# A nanobody against staphostatin B

The target is staphostatin B from Staphylococcus aureus.

Target sequence: MYQLQFINLVYDTTKLTHLEQTNINLFIGNWSNHQLQKSICIRHGDDTSHNQYHILFIDTAHQRIKFSSIDNEEIIYILDYDDTQHILMQTSSKQGIGTSRPIVYERLV

Starting nanobody, numbered sequentially: EVQLLESGGGLVQPGGSLRLSCAASGFTFSKNDLYWVRQAPGKGPEWVSTIAFSGGRTYYADSVKGRFTISRDNSKNTLYLQMNSLRAEDTAVYYCAKDTRTGIPFEFGYRGQGTLVTVSS

Folding the sequences together gives this model.
């Protein structure tokens, strides 16, 4: 019943500060929205991973990351950390023409 | 049939306040996340705020945090947006909405016809 999206985040760890790496790690895990019957699985990836998403921006002040799929760079995904049990994911266009509402995902145990 | 009807827009000066309302029918109001979206002239739709049906959690776009407050009254099937400290960049048509397709950018689910807020000196 649940639609599952795999998100393998690809980035160069040698170019990140400790705080930036910690910021990415906030989102790693399995998450779901029961109302929409959607799940996301966010993991560390590399250039051999399926479902690659490249990190475009890390905003440590807002506990946020932005990334895009290698398959469609026109869509920008934005993850915001709320707490250990909740994250928000929304989309924007590369051209900056507005933003979607966020989907609130709950952490799966 | 899902119906959402926004009201309360108008002309205000910078620094002013407005309270928007959204009357809802045709669905179980208390079991739905609800949100406000706005669209300025010549721009794409921009999410403003969400209120979750469970637990009453609220979320805000960075551009409105601390100035706008989303609330709901399940007994009246009504969603509200209190807008304080309004700025010129808040000028837009404001829509209330429910249900949206995830992963499809800029698609609204159900929304009303909107209410215009103009912030001008």
């Amino acid at each position: 019943m649940y639609q599952l999206q795999f998100i393998n985040l690809v980035y160069d760890t040698t170019k990140l500060t400790h705080l930036e790496q910690t910021n990415i790690n906030l989102f790693i895990g399995n998450w779901s929205n029961h109302q929409l019957q959607k799940s996301i699985c966010i993991r560390h990836g590399d250039d051999t991973s399926h479902n690659q998403y490249h990190i475009l921006f890390i905003d440590t002040a807002h506990q946020r990351i932005k990334f895009s799929s290698i398959d469609n760079e026109e869509i920008i995904y934005i993850l915001d950390y709320d707490d250990t049990q909740h994250i928000l994911m929304q989309t924007s266009s590369k051209q900056g023409i507005g933003t979607s509402r966020p989907i609130v995902y709950e952490r799966l145990v | 049939e899902v119906q959402l009807l926004e009201s309360g827009g108008g002309l205000v000066q910078p620094g002013g306040s407005l309270r928007l309302s959204c009357a809802a029918s045709g669905f179980t109001f208390s079991k739905n996340d609800l949100y406000w979206v706005r669209q300025a002239p010549g721009k794409g739709p921009e999410w403003v705020s969400t209120i979750a049906f469970s637990g009453g959690r609220t979320y805000y776009a960075d551009s409105v945090k601390g100035r706008f407050t989303i609330s709901r009254d399940n007994s009246k099937n009504t969603l509200y947006l209190q807008m304080n400290s309004l700025r010129a960049e808040d000028t837009a048509v404001y829509y209330c909405a429910k249900d949206t397709r995830t992963g499809i950018p800029f698609e609204f689910g159900y929304r009303g016809q909107g209410t215009l807020v103009t912030v001008s000196s």

All structures and binding changes here are computed predictions, unconfirmed by measurement.

## The binding loops and an acidic patch

In round 1, the substitutions K31D in CDR1 and T100D, R101P and I104R in CDR3 are together predicted to be neutral for affinity. Old and new side chains at most graze target Q35, L36 and R101, which may explain why such changes in charge are tolerated. The pose shifts, but the starting design remains the incumbent, the best design so far.

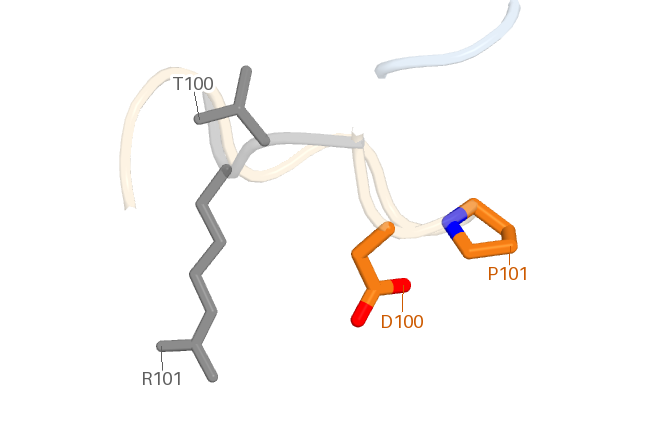
Binder R101P and T100D, with the old binder overlaid on the new pose; close-ups show old side chains gray, new ones orange and any target residues blue. Here and below, any dashes link polar atoms that lie close in one sampled model; the discussion ignores those that don't recur across predictions.

In round 2, the Y35W/R57L variant's predicted engagement with the target fades, and it is dropped. In the incumbent, Y35 of CDR1 lies against target R101, while R57 of CDR2 forms salt bridges with target D82 and D83. Leucine cannot pair with those acids, a plausible cost, but the variant has no reliable pose and neither mutation is tested alone.

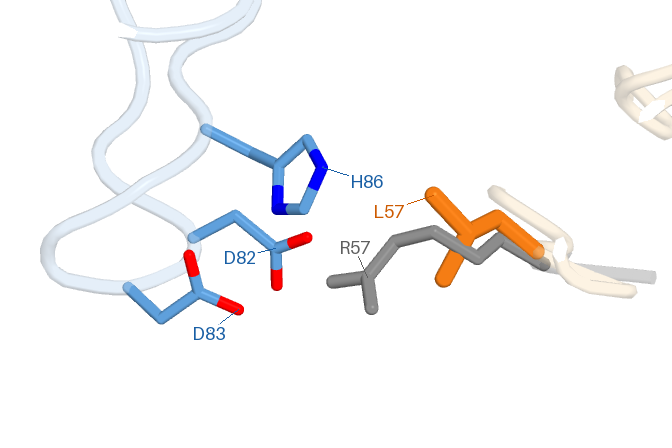
Binder R57L with target D82, D83 and H86.

## The middle of CDR3

From what the model says, T102W and P105H in round 3 likely have little effect on binding. Binder T102 hydrogen-bonds to target K38; tryptophan bonds to it through the backbone and reaches further, to target Q5, I40, Y77, M89 and Y105. Binder H105 loses the proline's contact with target I75. Gain and loss may cancel, and the incumbent stays.

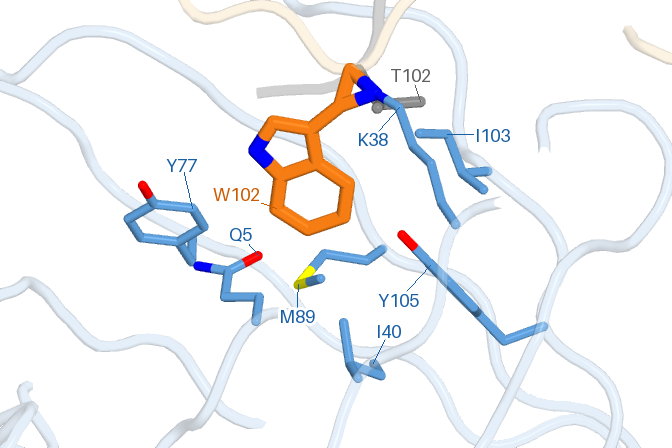
Binder T102W with target Q5, K38, I40, Y77, M89, I103 and Y105.

The prediction for T102E and P105Q in round 4 is probably no real difference. Binder E102 leaves target K38 despite their opposite charges, while Q105 rests against target I75 and T91. Binder F106 loses the target's I97–T99 loop, perhaps offset by new contacts along target Q35–Q37. Neither mutation is kept.

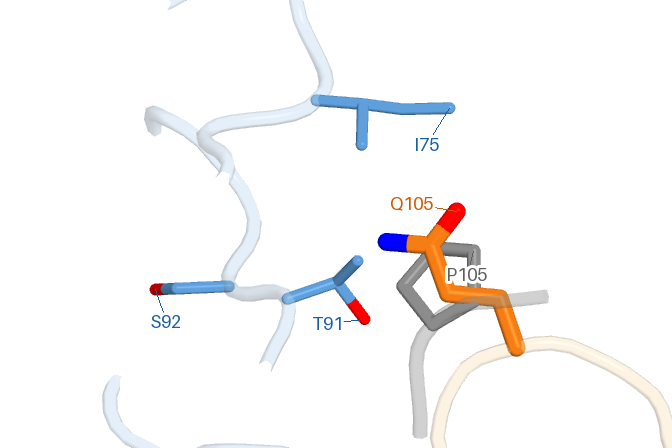
Binder P105Q with target I75, T91 and S92.

In round 5, the T100D, T102K, P105S and F106G substitutions are computed to be about neutral, and are left behind. Glycine removes the ring that lay against target S92, S93 and I97–T99, and K102 gives up the bond to target K38. New hydrogen bonds, from binder S105 to target T91 and binder R101 to target Q37, may compensate.

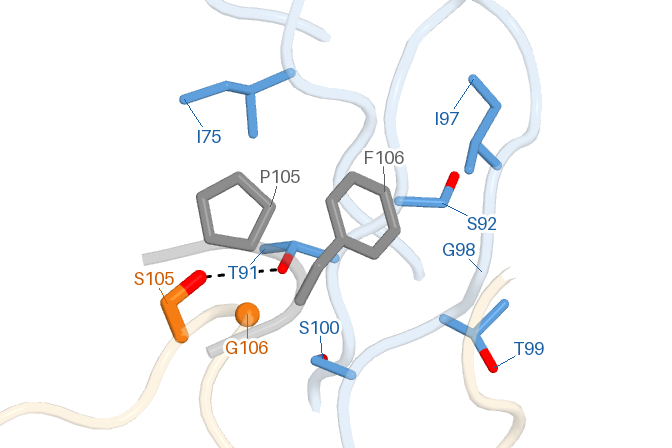
Binder F106G and P105S with target I75, T91, S92 and I97–S100.

In round 6, the N32D/T102D/P105S/E107G variant's modelled engagement remains steady, so the incumbent stands. Binder positions 102 and 105 lose their contacts, and 107 still has none. In CDR1, D32 hydrogen-bonds to target Q35 and D33 pairs with target R101. The original CDR3 contacts again appear replaceable.

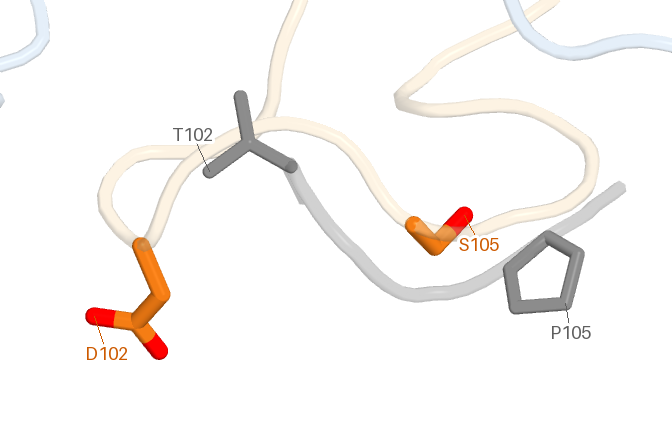
Binder T102D and P105S, with the old binder overlaid on the new pose.

## Around target R101 and V104

According to the model, D99E and G103S in round 7 likely enhance binding. Neither CDR3 position had a lasting contact before. Now E99 lies against target L36 and forms a salt bridge with target R101, to which S103 also hydrogen-bonds. Glutamate's extra methylene may bring its charge within reach, although the two effects are not separated. Both mutations enter the incumbent.

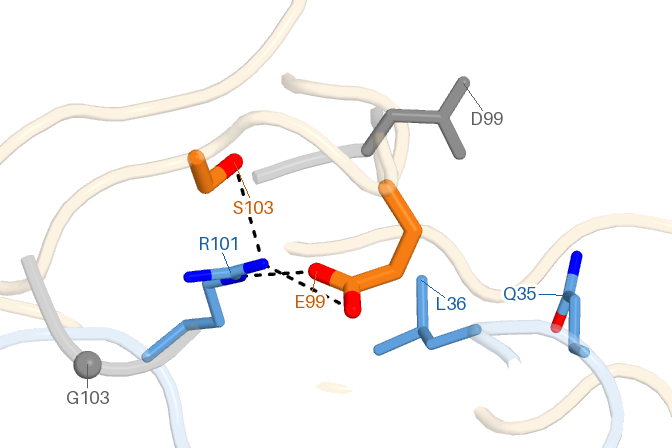
Binder D99E and G103S with target Q35, L36 and R101.

The forecast for A52L, G55N, R101P and P105I in round 8 is probably a gain in affinity, and all are carried forward. In CDR2, L52 reaches target V104, which alanine did not, and N55 brushes target H86. In CDR3, I105 keeps the contact with target T91, while P101 gives up a hydrogen bond to target Q37 and S103 loses its bond to target R101. Added hydrophobic packing may outweigh these polar losses.

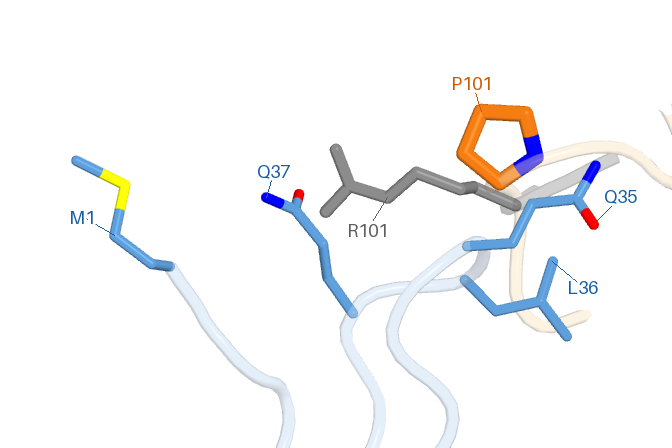
Binder R101P with target M1, Q35, L36 and Q37.

In round 9, the N55G, T100D, I105S and F106G substitutions slightly reduce predicted affinity and are discarded. Binder positions 55 and 100 had little contact to lose, but shrinking I105 and F106 removes packing against target T91–S93. A new backbone hydrogen bond from G106 to target R101 may repay part of that cost.

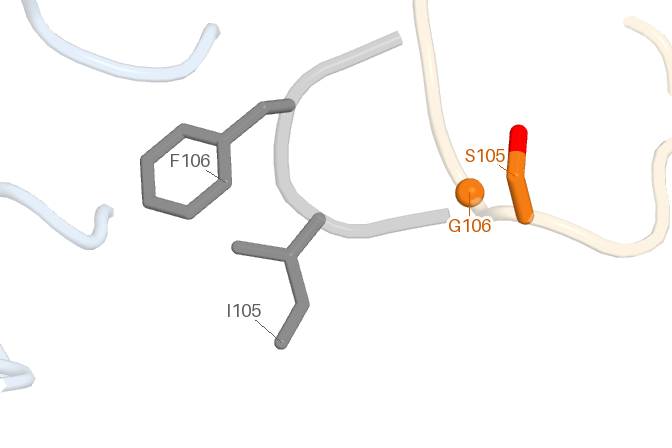
Binder F106G and I105S, with the old binder overlaid on the new pose.

In round 10, the S54K/I104P/F106G/E107G variant's predicted engagement intensifies, making it the incumbent. Binder P104 and G107 make backbone hydrogen bonds to target R101, which their predecessors only skimmed. The packing of F106 is lost, K54 has no stable partner, and binder D33 gains a bond to target Q35. Proline's rigidity and glycine's freedom may together shape CDR3 around the target arginine. F106G also appears in rounds 5 and 9 without a gain, so any benefit seems to depend on context.

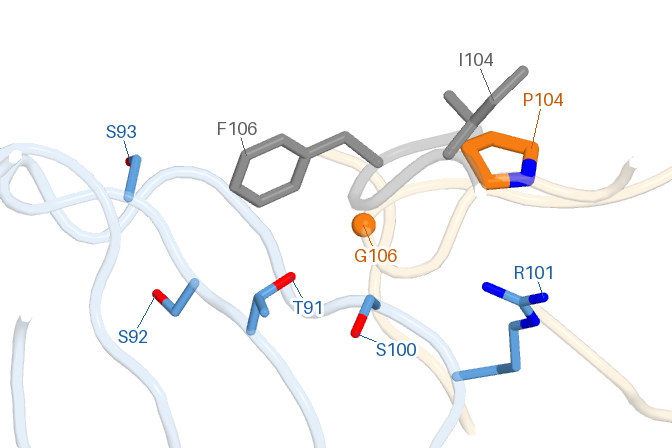
Binder F106G and I104P with target T91–S93, S100 and R101.

## CDR3 and the adjoining loops

From what the model says, Y35D and S103W in round 11 likely diminish binding. Binder D35 adds a salt bridge to target R101, where tyrosine only packed, and W103 reaches target I75, T91 and S93. Yet the pose shifts, and the framework loses both P45's backbone bond to target T99 and W47's contact with target Q90. The local gains may come at the expense of overall fit, and the incumbent holds.

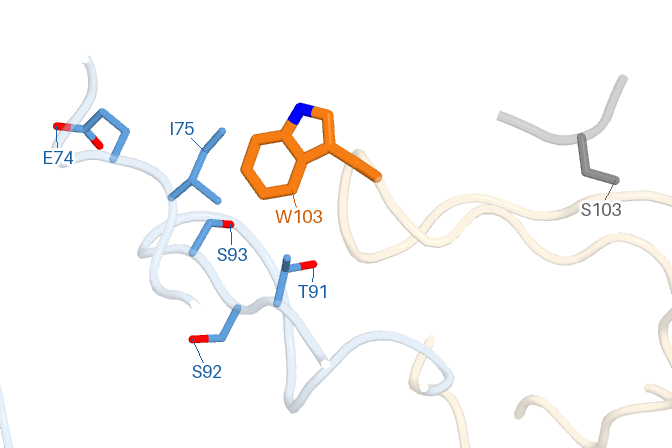
Binder S103W with target E74, I75 and T91–S93, the old binder overlaid on the new pose.

The prediction for E99D, P104T, I105S and G107F in round 12 is probably a loss in affinity, and none is adopted. Binder D99 keeps the salt bridge to target R101, but positions 104, 105 and 107 lose their backbone bonds to it, although G106 gains one. S105 trades packing against target K38 and I103 for a hydrogen bond to that lysine. F107's new contact with target G98–S100 apparently cannot make up the difference.

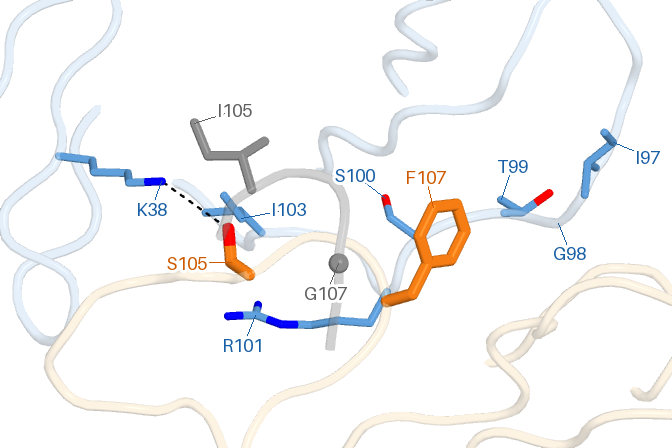
Binder I105S and G107F with target K38, I97–R101 and I103.

In round 13, the T100Y, I105Q, G106T and F108S substitutions sharply reduce computed affinity and are rejected. Binder Y100 settles against target S100 and R101, Q105 swaps isoleucine's contacts for a hydrogen bond to target K38, and T106 and S108 lose what were faint contacts. Target R101 loses its salt bridge with binder E99 and its backbone bonds from positions 104 and 105, suggesting that the loop's hold on it has unravelled.

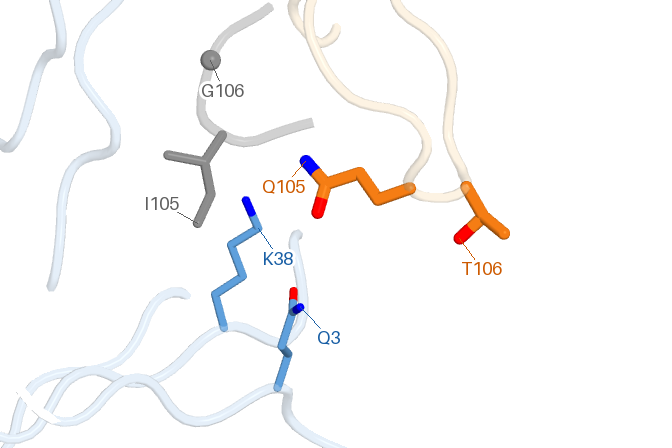
Binder I105Q and G106T with target Q3 and K38, the old binder overlaid on the new pose.

In round 14, the Y35Q/R57Q/G106N/G107L variant's expected engagement fades steeply, leaving the incumbent in place. No dependable pose emerges, so only the old contacts offer clues. The mutations remove the ring beside target R101, the charge facing target D82 and D83, and glycines that may let CDR3 turn tightly.

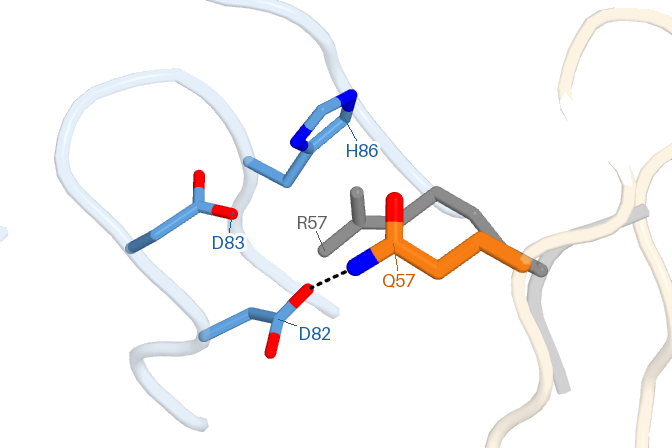
Binder R57Q with target D82, D83 and H86.

By the model's account, F53W, E99D, I105S and G107F in round 15 likely diminish binding, and are not retained. Binder W53 gains a hydrogen bond to target Q35, D99 keeps its salt bridge, and F107 again meets target G98–S100. But S105 loses isoleucine's packing, and positions 104, 105 and 107 lose their backbone bonds to target R101. Keeping P104 thus seems insufficient to preserve the loop's fit.

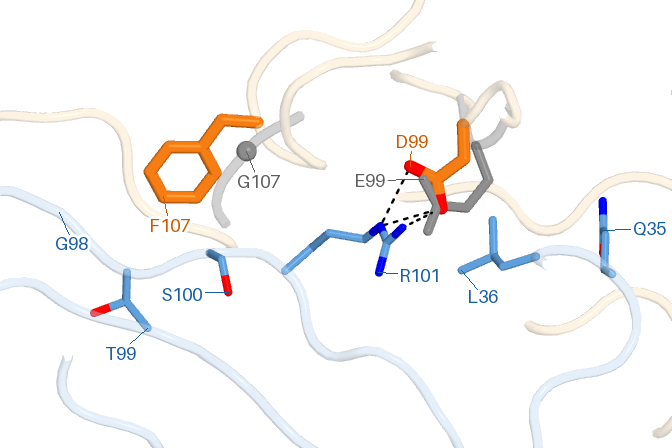
Binder E99D and G107F with target Q35, L36 and G98–R101.

## The whole interface

The best design is that of round 10, predicted to bind far better than the start, with moderate confidence in its interface. It carries A52L, S54K, G55N, D99E, R101P, G103S, I104P, P105I, F106G and E107G.

Final sequence: EVQLLESGGGLVQPGGSLRLSCAASGFTFSKNDLYWVRQAPGKGPEWVSTILFKNGRTYYADSVKGRFTISRDNSKNTLYLQMNSLRAEDTAVYYCAKETPTSPIGGFGYRGQGTLVTVSS

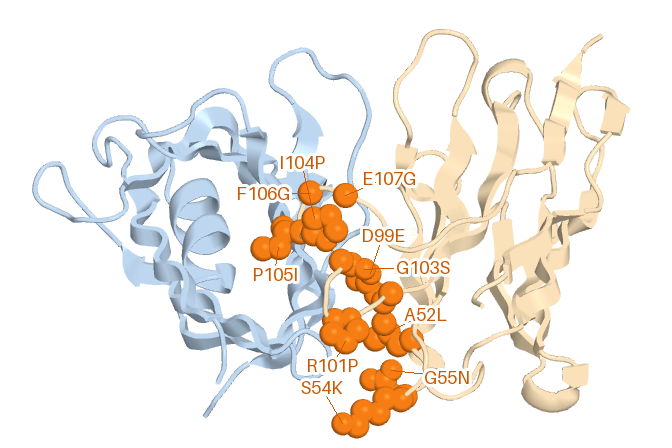
The final complex, with the target pale blue, the binder pale orange and side chains that differ from the start as orange spheres.

The predictions favor a binder that surrounds target R101 with an aromatic ring at 35, an acid at 99, and backbone hydrogen bonds from P104, I105 and G107. They also favor hydrophobic side chains at 105, against target K38 and I103, and at 52, against target V104. Binder R57 and Y59 supply positive charge and a hydrogen bond at the target's D82–D83 patch, while binder D33 bonds to target Q35. In the framework, P45 and W47 hold target T99 through their backbones, and D62 pairs with target R64.

Because mutations come in groups, these individual preferences are inferences. The predictions disfavor replacing binder Y35 and R57 together, trading framework contacts for local ones and, once CDR3 fits around target R101, combining a polar residue at 105 with larger replacements for the neighboring glycines.